Researcher: The target is a DNA-binding XRE family transcriptional regulator from Paenibacillaceae, with this sequence: MSGQTVKAIRLWLGMSQREMAGRLGVTDSYLCQIEAGRPVSDAIRIKIAQTFDVTAEMLEAIRRAKLADQLLV

The starting antibody Fv, numbered sequentially along each chain, is: VH: QVQLVQSGSEVKKPGASVKVSCKASGYDIEYYGLSWVRQAPGQGLEWMGWILELLEATKYGNNLQGRVTVTTDTSTATAYMEVRSLTSDDTAVYYCARGNPAGIQGGLEVWGQGTLVTVSS VL: DVVMTQSPLSLPVTLGQPASISCRSSQSLLNGNGNNLLNWFQQRPGQSPRRLIYKASNRSSGVPDRFSGSGSGTTFTLKISRVEAEDVGIYYCMQSLQLPFTFGQGTKVEIK

Co-folded model of the target and the binder:
């Protein structure tokens, strides 16, 4: 999972970095670093899966965001 | 129709490894978490591990001492669970099970038929 | 890990009568969306588990309406309004609030 995927989840949920960081139990700065390219730890991946209700609509939005990133790179 | 079909029963000797397959149909295995659950003869259900390929996330039960690995192969829509360093305490029926389409928060909606693994000398 | 405790562990029942199984968790199962992430499963002899109830009170597709779930927080109940012969088996609760998922010990339901 990339920081782009984390950002896509956050934007789909309509959350600020501060709000999402609070839900994940991390600092705003740490989440900002993740979205900027810092590796996403296994603990954070699990916490995301546990904290947020992952829906089919969210998964499709993430898939579209990953495809758009591939085309831009 | 969502369906999970597991590989056939196995007999193993102590110290060996076993790899059980779980073929998914009716949904995209990449997008939904999949759990493995085992049941020793006459015993309750024990959750062993979980994988969600989209998030590249895995989690294992605390009592498995690093002996379990779960993986997926999205090109064949097949999940795998491997248990290494088998002992007679690993004799059980092993199930794969998937949560509802909304992620982990619906529990284990769809179950495979189970795979009996017998560990004996 | 969240500890799940069922009672009773053995439940002899009379056909046509109600039956009730309790499940208690070591911590609240209420998530941030207001859902109680407690599931009930039925395992008939020789079969895979079958989900009966999710989110404490929602019946899975194809589950007869004689099965109902209730409860909130740490205490949950599965009720069978009129026990039928096909209801023999072992019933498990499971929390899906966090990984690892954890099960109760099981309740064996059998006809007296």

All structures and outcomes here are computed, not measured in experiments.

The first trial is light Leu97Ile, in CDR-L3, where the leucine grazes target Gln50. What is the expected affinity change?

Modeller: None to speak of. Isoleucine, similar in size and chemistry, grazes Gln50 too. Heavy Tyr31 gains a hydrogen bond to target Arg63, but the starting sequence remains the working design.

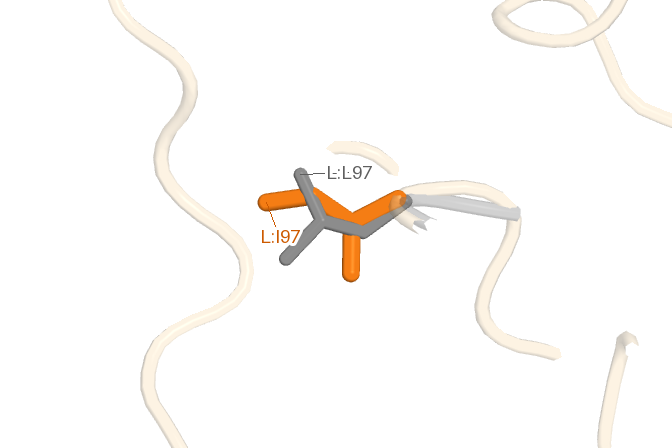
Light Leu97Ile, with the old side chain gray and the new one orange; target residues, blue in close-ups, are too distant to appear. Each close-up shows one of several predicted models, with close polar atoms joined by dashes; the description keeps to bonds found in a majority of the models.

Researcher: Light Phe101, in CDR-L3, has no steady target contact. How would binding shift with Phe101Leu?

Modeller: It would probably strengthen greatly, and this becomes the working design. Leucine makes no steady contact either, but the heavy chain repacks: Tyr32 meets target Leu59, Leu55 meets target Ile48, and Leu54 moves from target Leu59 to Thr5. The effect seems indirect, perhaps through how the loops settle together.

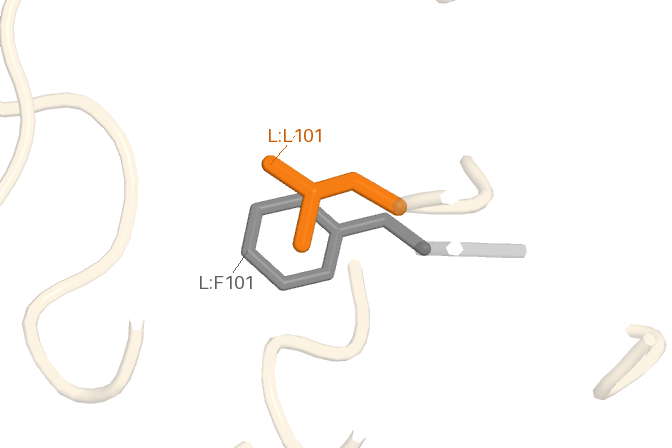
Light Phe101Leu, with no target residue close enough to draw.

Researcher: Heavy Tyr31, in CDR-H1, rests against target Leu59 and Arg63. Tell me if Tyr31Asn compromises binding.

Modeller: No, predicted binding is intact. Asparagine keeps Leu59 and loses Arg63, so the ring appears dispensable. With no gain, the tyrosine stays.

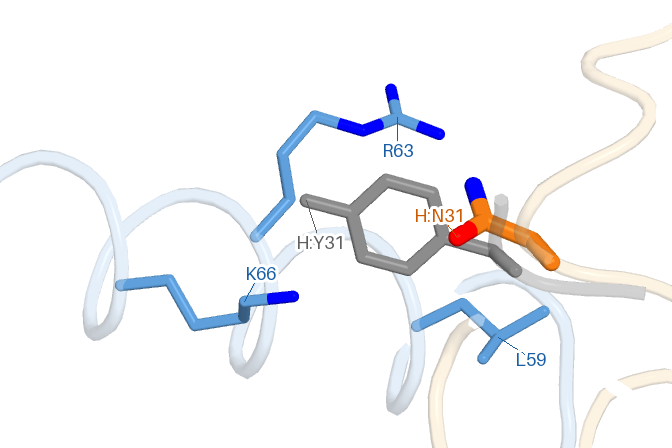
Heavy Tyr31Asn with target Leu59, Arg63 and Lys66.

Researcher: Heavy Glu30, in CDR-H1, forms a salt bridge with target Lys66. Is it true that Glu30Lys would leave binding unaffected?

Modeller: No, predicted binding rises, and Lys30 joins the working design. The bridge is gone and lysine finds no steady partner, so the contacts don't explain the gain. Exposed salt bridges can be worth little, since water competes for both charges.

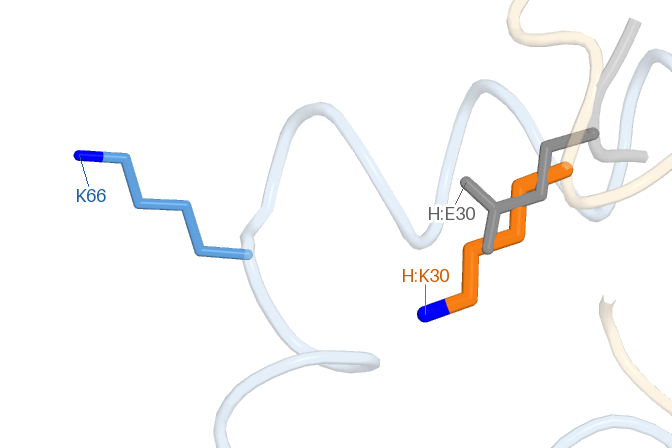
Heavy Glu30Lys with target Lys66.

Researcher: In CDR-H3, heavy Pro101 lies against target Val54, Thr55, Ala56 and Leu59, and heavy Gly103 brushes target Ala49. Light Leu97 grazes target Gln50. Explain what heavy Pro101Ile, heavy Gly103Ser and light Leu97Glu do together.

Modeller: They severely impair predicted binding and are discarded. The model cannot place the antibody reliably, leaving no new contacts to interpret. Crowding in CDR-H3 or the added charge could be responsible, but no single replacement can be blamed.

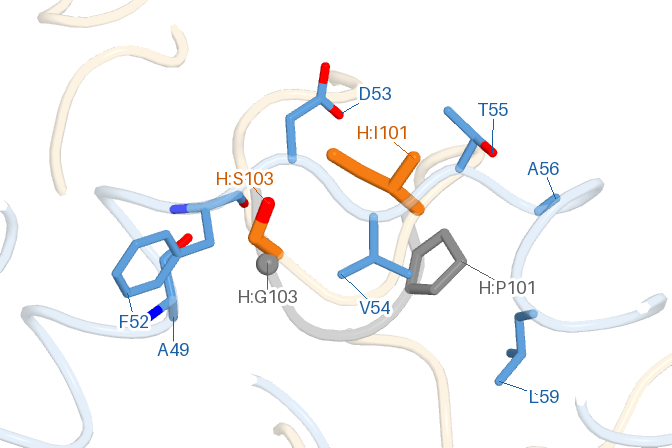
Heavy Pro101Ile and Gly103Ser, laid onto the earlier design's pose, with target Ala49, Phe52 through Ala56, and Leu59.

Researcher: Heavy Leu54, in CDR-H2, touches target Thr5 and Trp12. Heavy Ile104, in CDR-H3, touches target Gln50 and shares a backbone hydrogen bond with target Ala49. Light Lys55, in CDR-L2, forms a salt bridge with target Asp53. Do heavy Leu54His, heavy Ile104Leu and light Lys55Arg tighten or loosen the modelled complex?

Modeller: They loosen it drastically, and none is kept. Again no trustworthy arrangement emerges. Histidine adds polarity, and even the two conservative replacements change shape at contact points, but their effects cannot be separated.

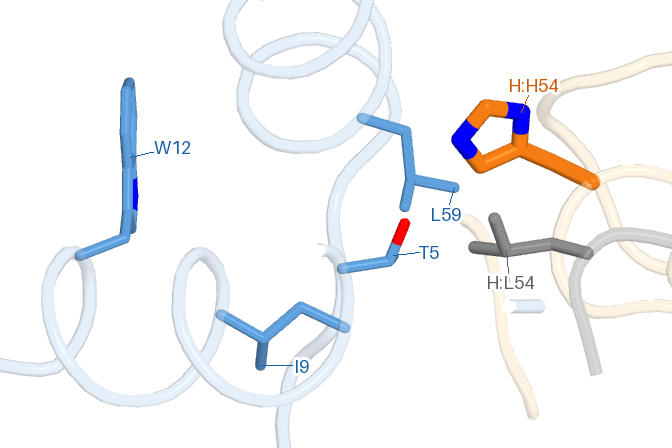
Heavy Leu54His with target Thr5, Ile9, Trp12 and Leu59.

Researcher: Heavy Tyr31 now touches target Trp12 and Leu59, and heavy Leu54 touches target Thr5 and Trp12. Heavy Leu55 contacts target Met1, Ile48 and Ala49, with a backbone hydrogen bond to Arg45. What affinity change is expected from heavy Tyr31Leu, Leu54Phe and Leu55Phe combined?

Modeller: An increase, so all three enter the working design. Heavy Leu31 and Phe54 both settle against target Leu59 and Arg63. Heavy Phe55 keeps the leucine's contacts and adds packing with target Ile9 and Arg45. Elsewhere, heavy Ala102 gains target Leu59 as heavy Tyr32 loses it. The rings plausibly cover this largely hydrophobic surface better, though the credit belongs to the set.

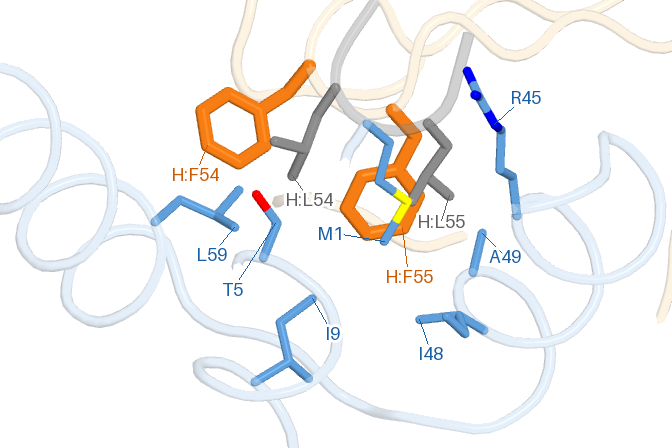
Heavy Leu55Phe and Leu54Phe with target Met1, Thr5, Ile9, Arg45, Ile48, Ala49 and Leu59.

Researcher: Heavy Ala102, in CDR-H3, sits against target Val54 and Leu59. How would binding shift with Ala102Phe?

Modeller: It would likely weaken, so alanine stays. The ring keeps both contacts and reaches target Ile62, and heavy Asn100 gains a hydrogen bond to target Asp53. However, heavy Phe54 leaves target Leu59 for Thr5, suggesting that the added bulk displaces a useful neighbour.

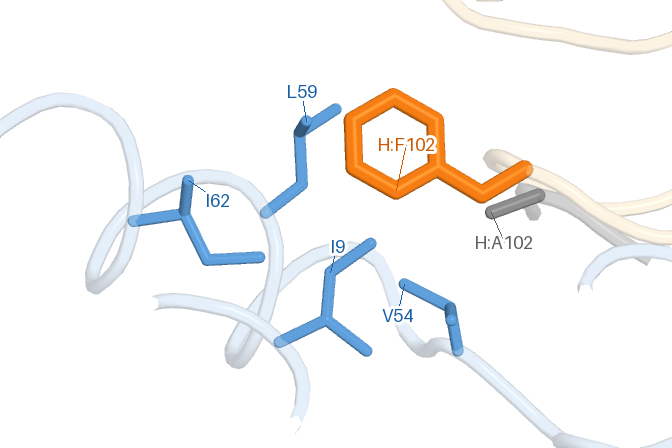
Heavy Ala102Phe with target Ile9, Val54, Leu59 and Ile62.

Researcher: Light Leu38, in CDR-L1, makes no lasting contact with the target. Tell me if Leu38Val compromises binding.

Modeller: No, binding holds in the prediction. Valine also has no steady partner, which probably explains the indifference. The working design is unchanged.

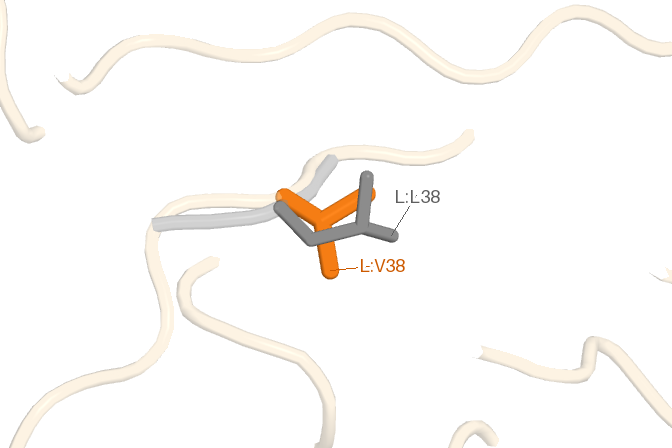
Light Leu38Val, with no target residue near enough to show.

Researcher: Heavy Gly106, in CDR-H3, also lacks a steady contact. Is it true that Gly106His would leave binding unaffected?

Modeller: Yes, essentially unaffected in the model, and glycine stays. Histidine lies against target Asp53 and hydrogen-bonds to it, but the cost of shedding water from these polar groups may cancel the benefit.

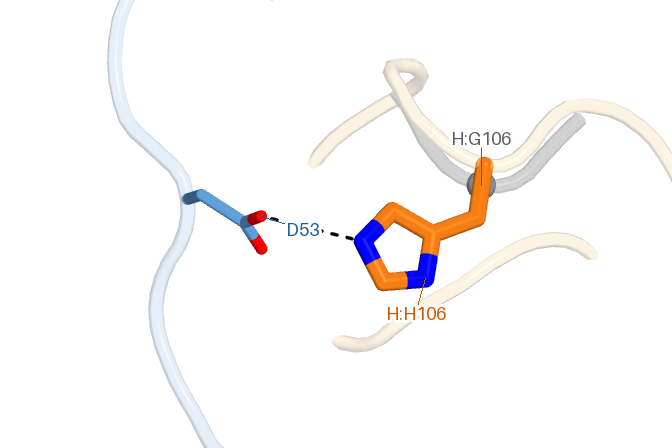
Heavy Gly106His with target Asp53.

Researcher: Light Gly32, in CDR-L1, just brushes target Arg23. Explain what Gly32Val does to binding.

Modeller: It leaves predicted binding about the same and is not kept. Valine only skims target Arg23 and Thr51, probably burying little surface. Light Asn33 loses its hydrogen bond to Arg23, while heavy Phe55 and Ala102 rearrange their packing with no net benefit.

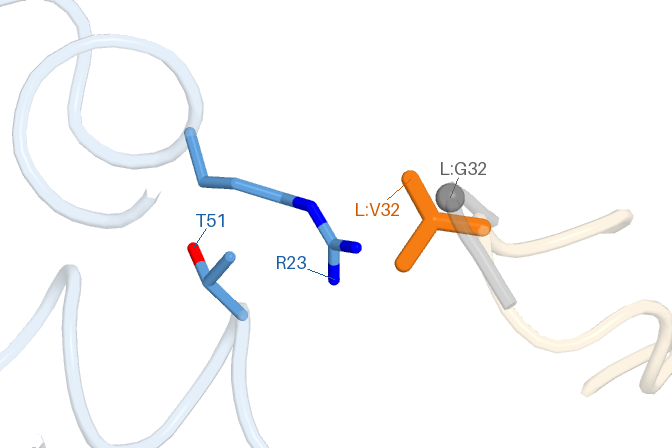
Light Gly32Val with target Arg23 and Thr51.

Researcher: Heavy Leu31 packs against target Leu59 and Arg63. Does Leu31Phe tighten or loosen the modelled complex?

Modeller: It loosens it, so leucine stays. Phenylalanine keeps only Leu59, heavy Ala102 loses that same target residue, and heavy Phe54 gains target Thr5. Asparagine gave up Arg63 harmlessly earlier, so the likelier cause is a ring disturbing the current packing around Leu59.

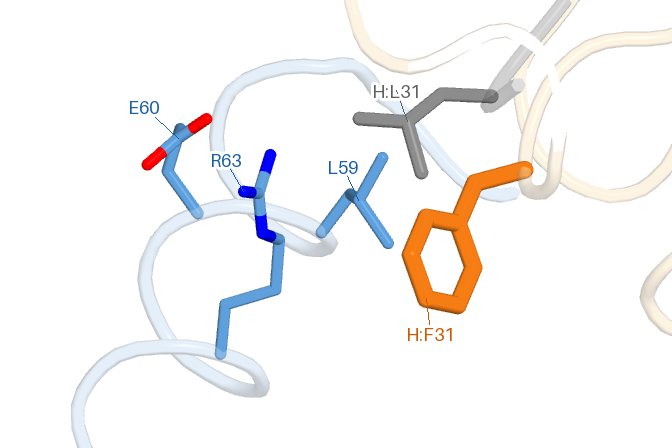
Heavy Leu31Phe with target Leu59, Glu60 and Arg63.

Researcher: Heavy Pro101 now rests on target Thr55 and Ala56. What is the expected affinity change for Pro101Gly?

Modeller: An increase, and Gly101 goes into the working design. Glycine only skims target Val54 and Ala56, but heavy Gly103 gains a backbone-to-backbone hydrogen bond with Val54, and heavy Phe55 reaches target Leu59. Removing the rigid ring without adding bulk probably lets CDR-H3 lie better along the target's loop.

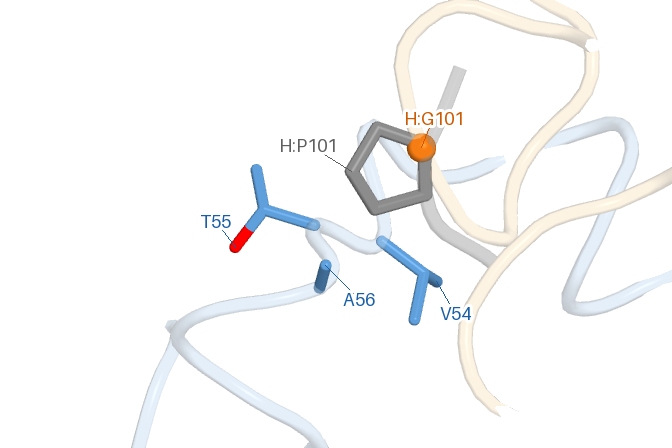
Heavy Pro101Gly with target Val54, Thr55 and Ala56.

Researcher: Light Leu99, in CDR-L3, hydrogen-bonds to target Gln50 through its backbone. How would binding shift with Leu99Ser?

Modeller: It would likely weaken, and leucine is retained. Serine keeps that bond and adds a side-chain bond to Gln50. However, heavy Gln105 loses its hold on target Thr51 and Asp53, and heavy Phe55 trades target Leu59 for Val54. Leucine's bulk may help position the neighbouring loops.

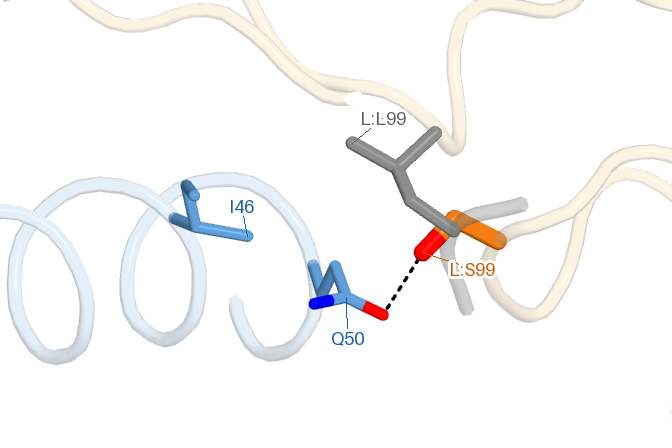
Light Leu99Ser with target Ile46 and Gln50.

Researcher: Heavy Gln105, in CDR-H3, hydrogen-bonds to the backbone of target Gln50 and Thr51 and lies against Asp53. Tell me if Gln105Ser compromises binding.

Modeller: No, modelled binding is preserved, though not improved, so glutamine stays. Serine swaps those contacts for a hydrogen bond to Asp53, and heavy Leu31 slips off target Leu59. One polar arrangement seems able to stand in for another.

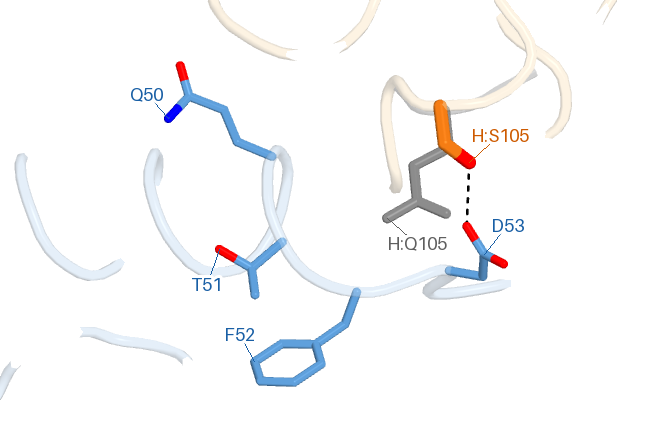
Heavy Gln105Ser with target Gln50, Thr51, Phe52 and Asp53.

Researcher: Heavy Leu31 touches target Ala56, Leu59 and Arg63, and heavy Phe54 touches the latter two. Heavy Glu53, in CDR-H2, has no steady contact. Is it true that heavy Leu31Tyr, Glu53Asp and Phe54Leu together would leave binding unaffected?

Modeller: No, predicted binding drops, and the set is dropped too. Heavy Tyr31 lacks the Ala56 contact, Leu54 keeps only Leu59, and Asp53 finds no partner. Despite new backbone hydrogen bonds elsewhere, heavy Asp28 loses its salt bridge with target Arg63, and heavy Phe55 and Ala102 lose target Leu59. Poorer packing on that helix is a plausible cause, though no replacement is isolated.

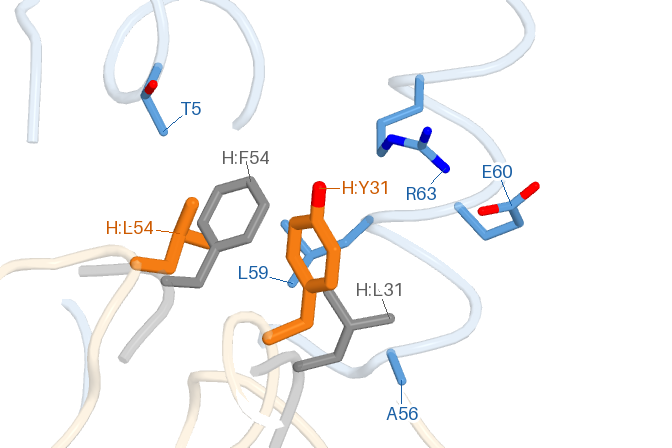
Heavy Leu31Tyr and Phe54Leu with target Thr5, Ala56, Leu59, Glu60 and Arg63.

Researcher: Light Gly32 still grazes target Arg23. Explain what Gly32His does to binding.

Modeller: It leaves predicted binding essentially unchanged, so glycine stays. Histidine rests against Arg23, but light Asn33 loses its hydrogen bond there, as it did with valine. The two changes may offset each other.

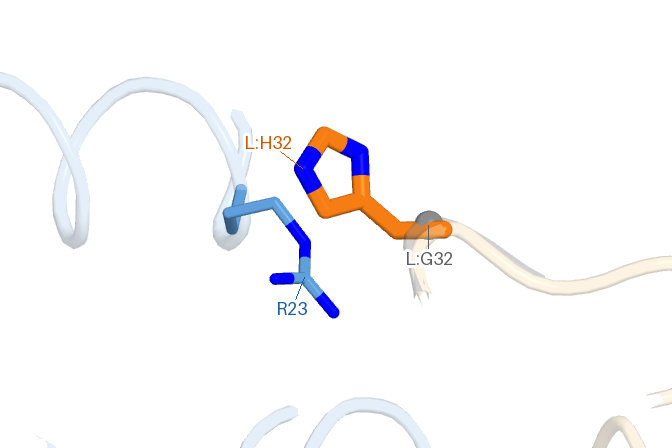
Light Gly32His with target Arg23.

Researcher: Which design is best overall?

Modeller: The one carrying heavy Glu30Lys, Tyr31Leu, Leu54Phe, Leu55Phe and Pro101Gly, plus light Phe101Leu. It is predicted to bind far better than the start, with a confidently modelled interface. Its sequence is: VH: QVQLVQSGSEVKKPGASVKVSCKASGYDIKLYGLSWVRQAPGQGLEWMGWILEFFEATKYGNNLQGRVTVTTDTSTATAYMEVRSLTSDDTAVYYCARGNGAGIQGGLEVWGQGTLVTVSS VL: DVVMTQSPLSLPVTLGQPASISCRSSQSLLNGNGNNLLNWFQQRPGQSPRRLIYKASNRSSGVPDRFSGSGSGTTFTLKISRVEAEDVGIYYCMQSLQLPLTFGQGTKVEIK

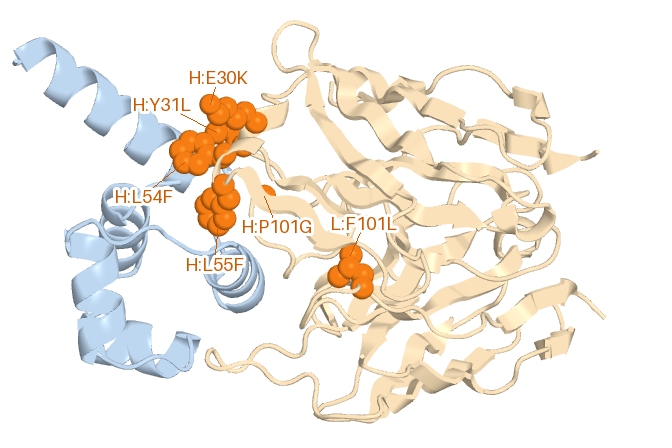
The final complex, with the target pale blue, the binder pale orange and side chains that differ from the start as orange spheres.

Researcher: What does this target want from a binder?

Modeller: The predictions favor hydrophobic cover on its helices. Heavy Leu31 and Phe54 share target Leu59 and Arg63, while heavy Phe55 spans target Met1, Ile9, Arg45, Ile48, Ala49 and Leu59. Along the target's loop they favor small CDR-H3 residues: heavy Gly101, with Ala102 and Gly103 bonding backbone to backbone with target Val54. Heavy Ile104 and light Leu99 hold target Ala49 and Gln50, and leucine is preferred to phenylalanine at light 101, apparently indirectly.

Salt bridges join heavy Asp28, heavy Glu56 and light Lys55 to target Arg63, Arg45 and Asp53 respectively, though none is tested alone. Heavy 105 accepts polar glutamine or serine.

The predictions argue against phenylalanine at heavy 31 or 102 and serine at light 99, and urge caution over changing several CDR-H3 and neighbouring contacts at once. Extra contacts with target Arg23 or Asp53 bring no predicted gain, so a new contact is best judged alongside what it displaces.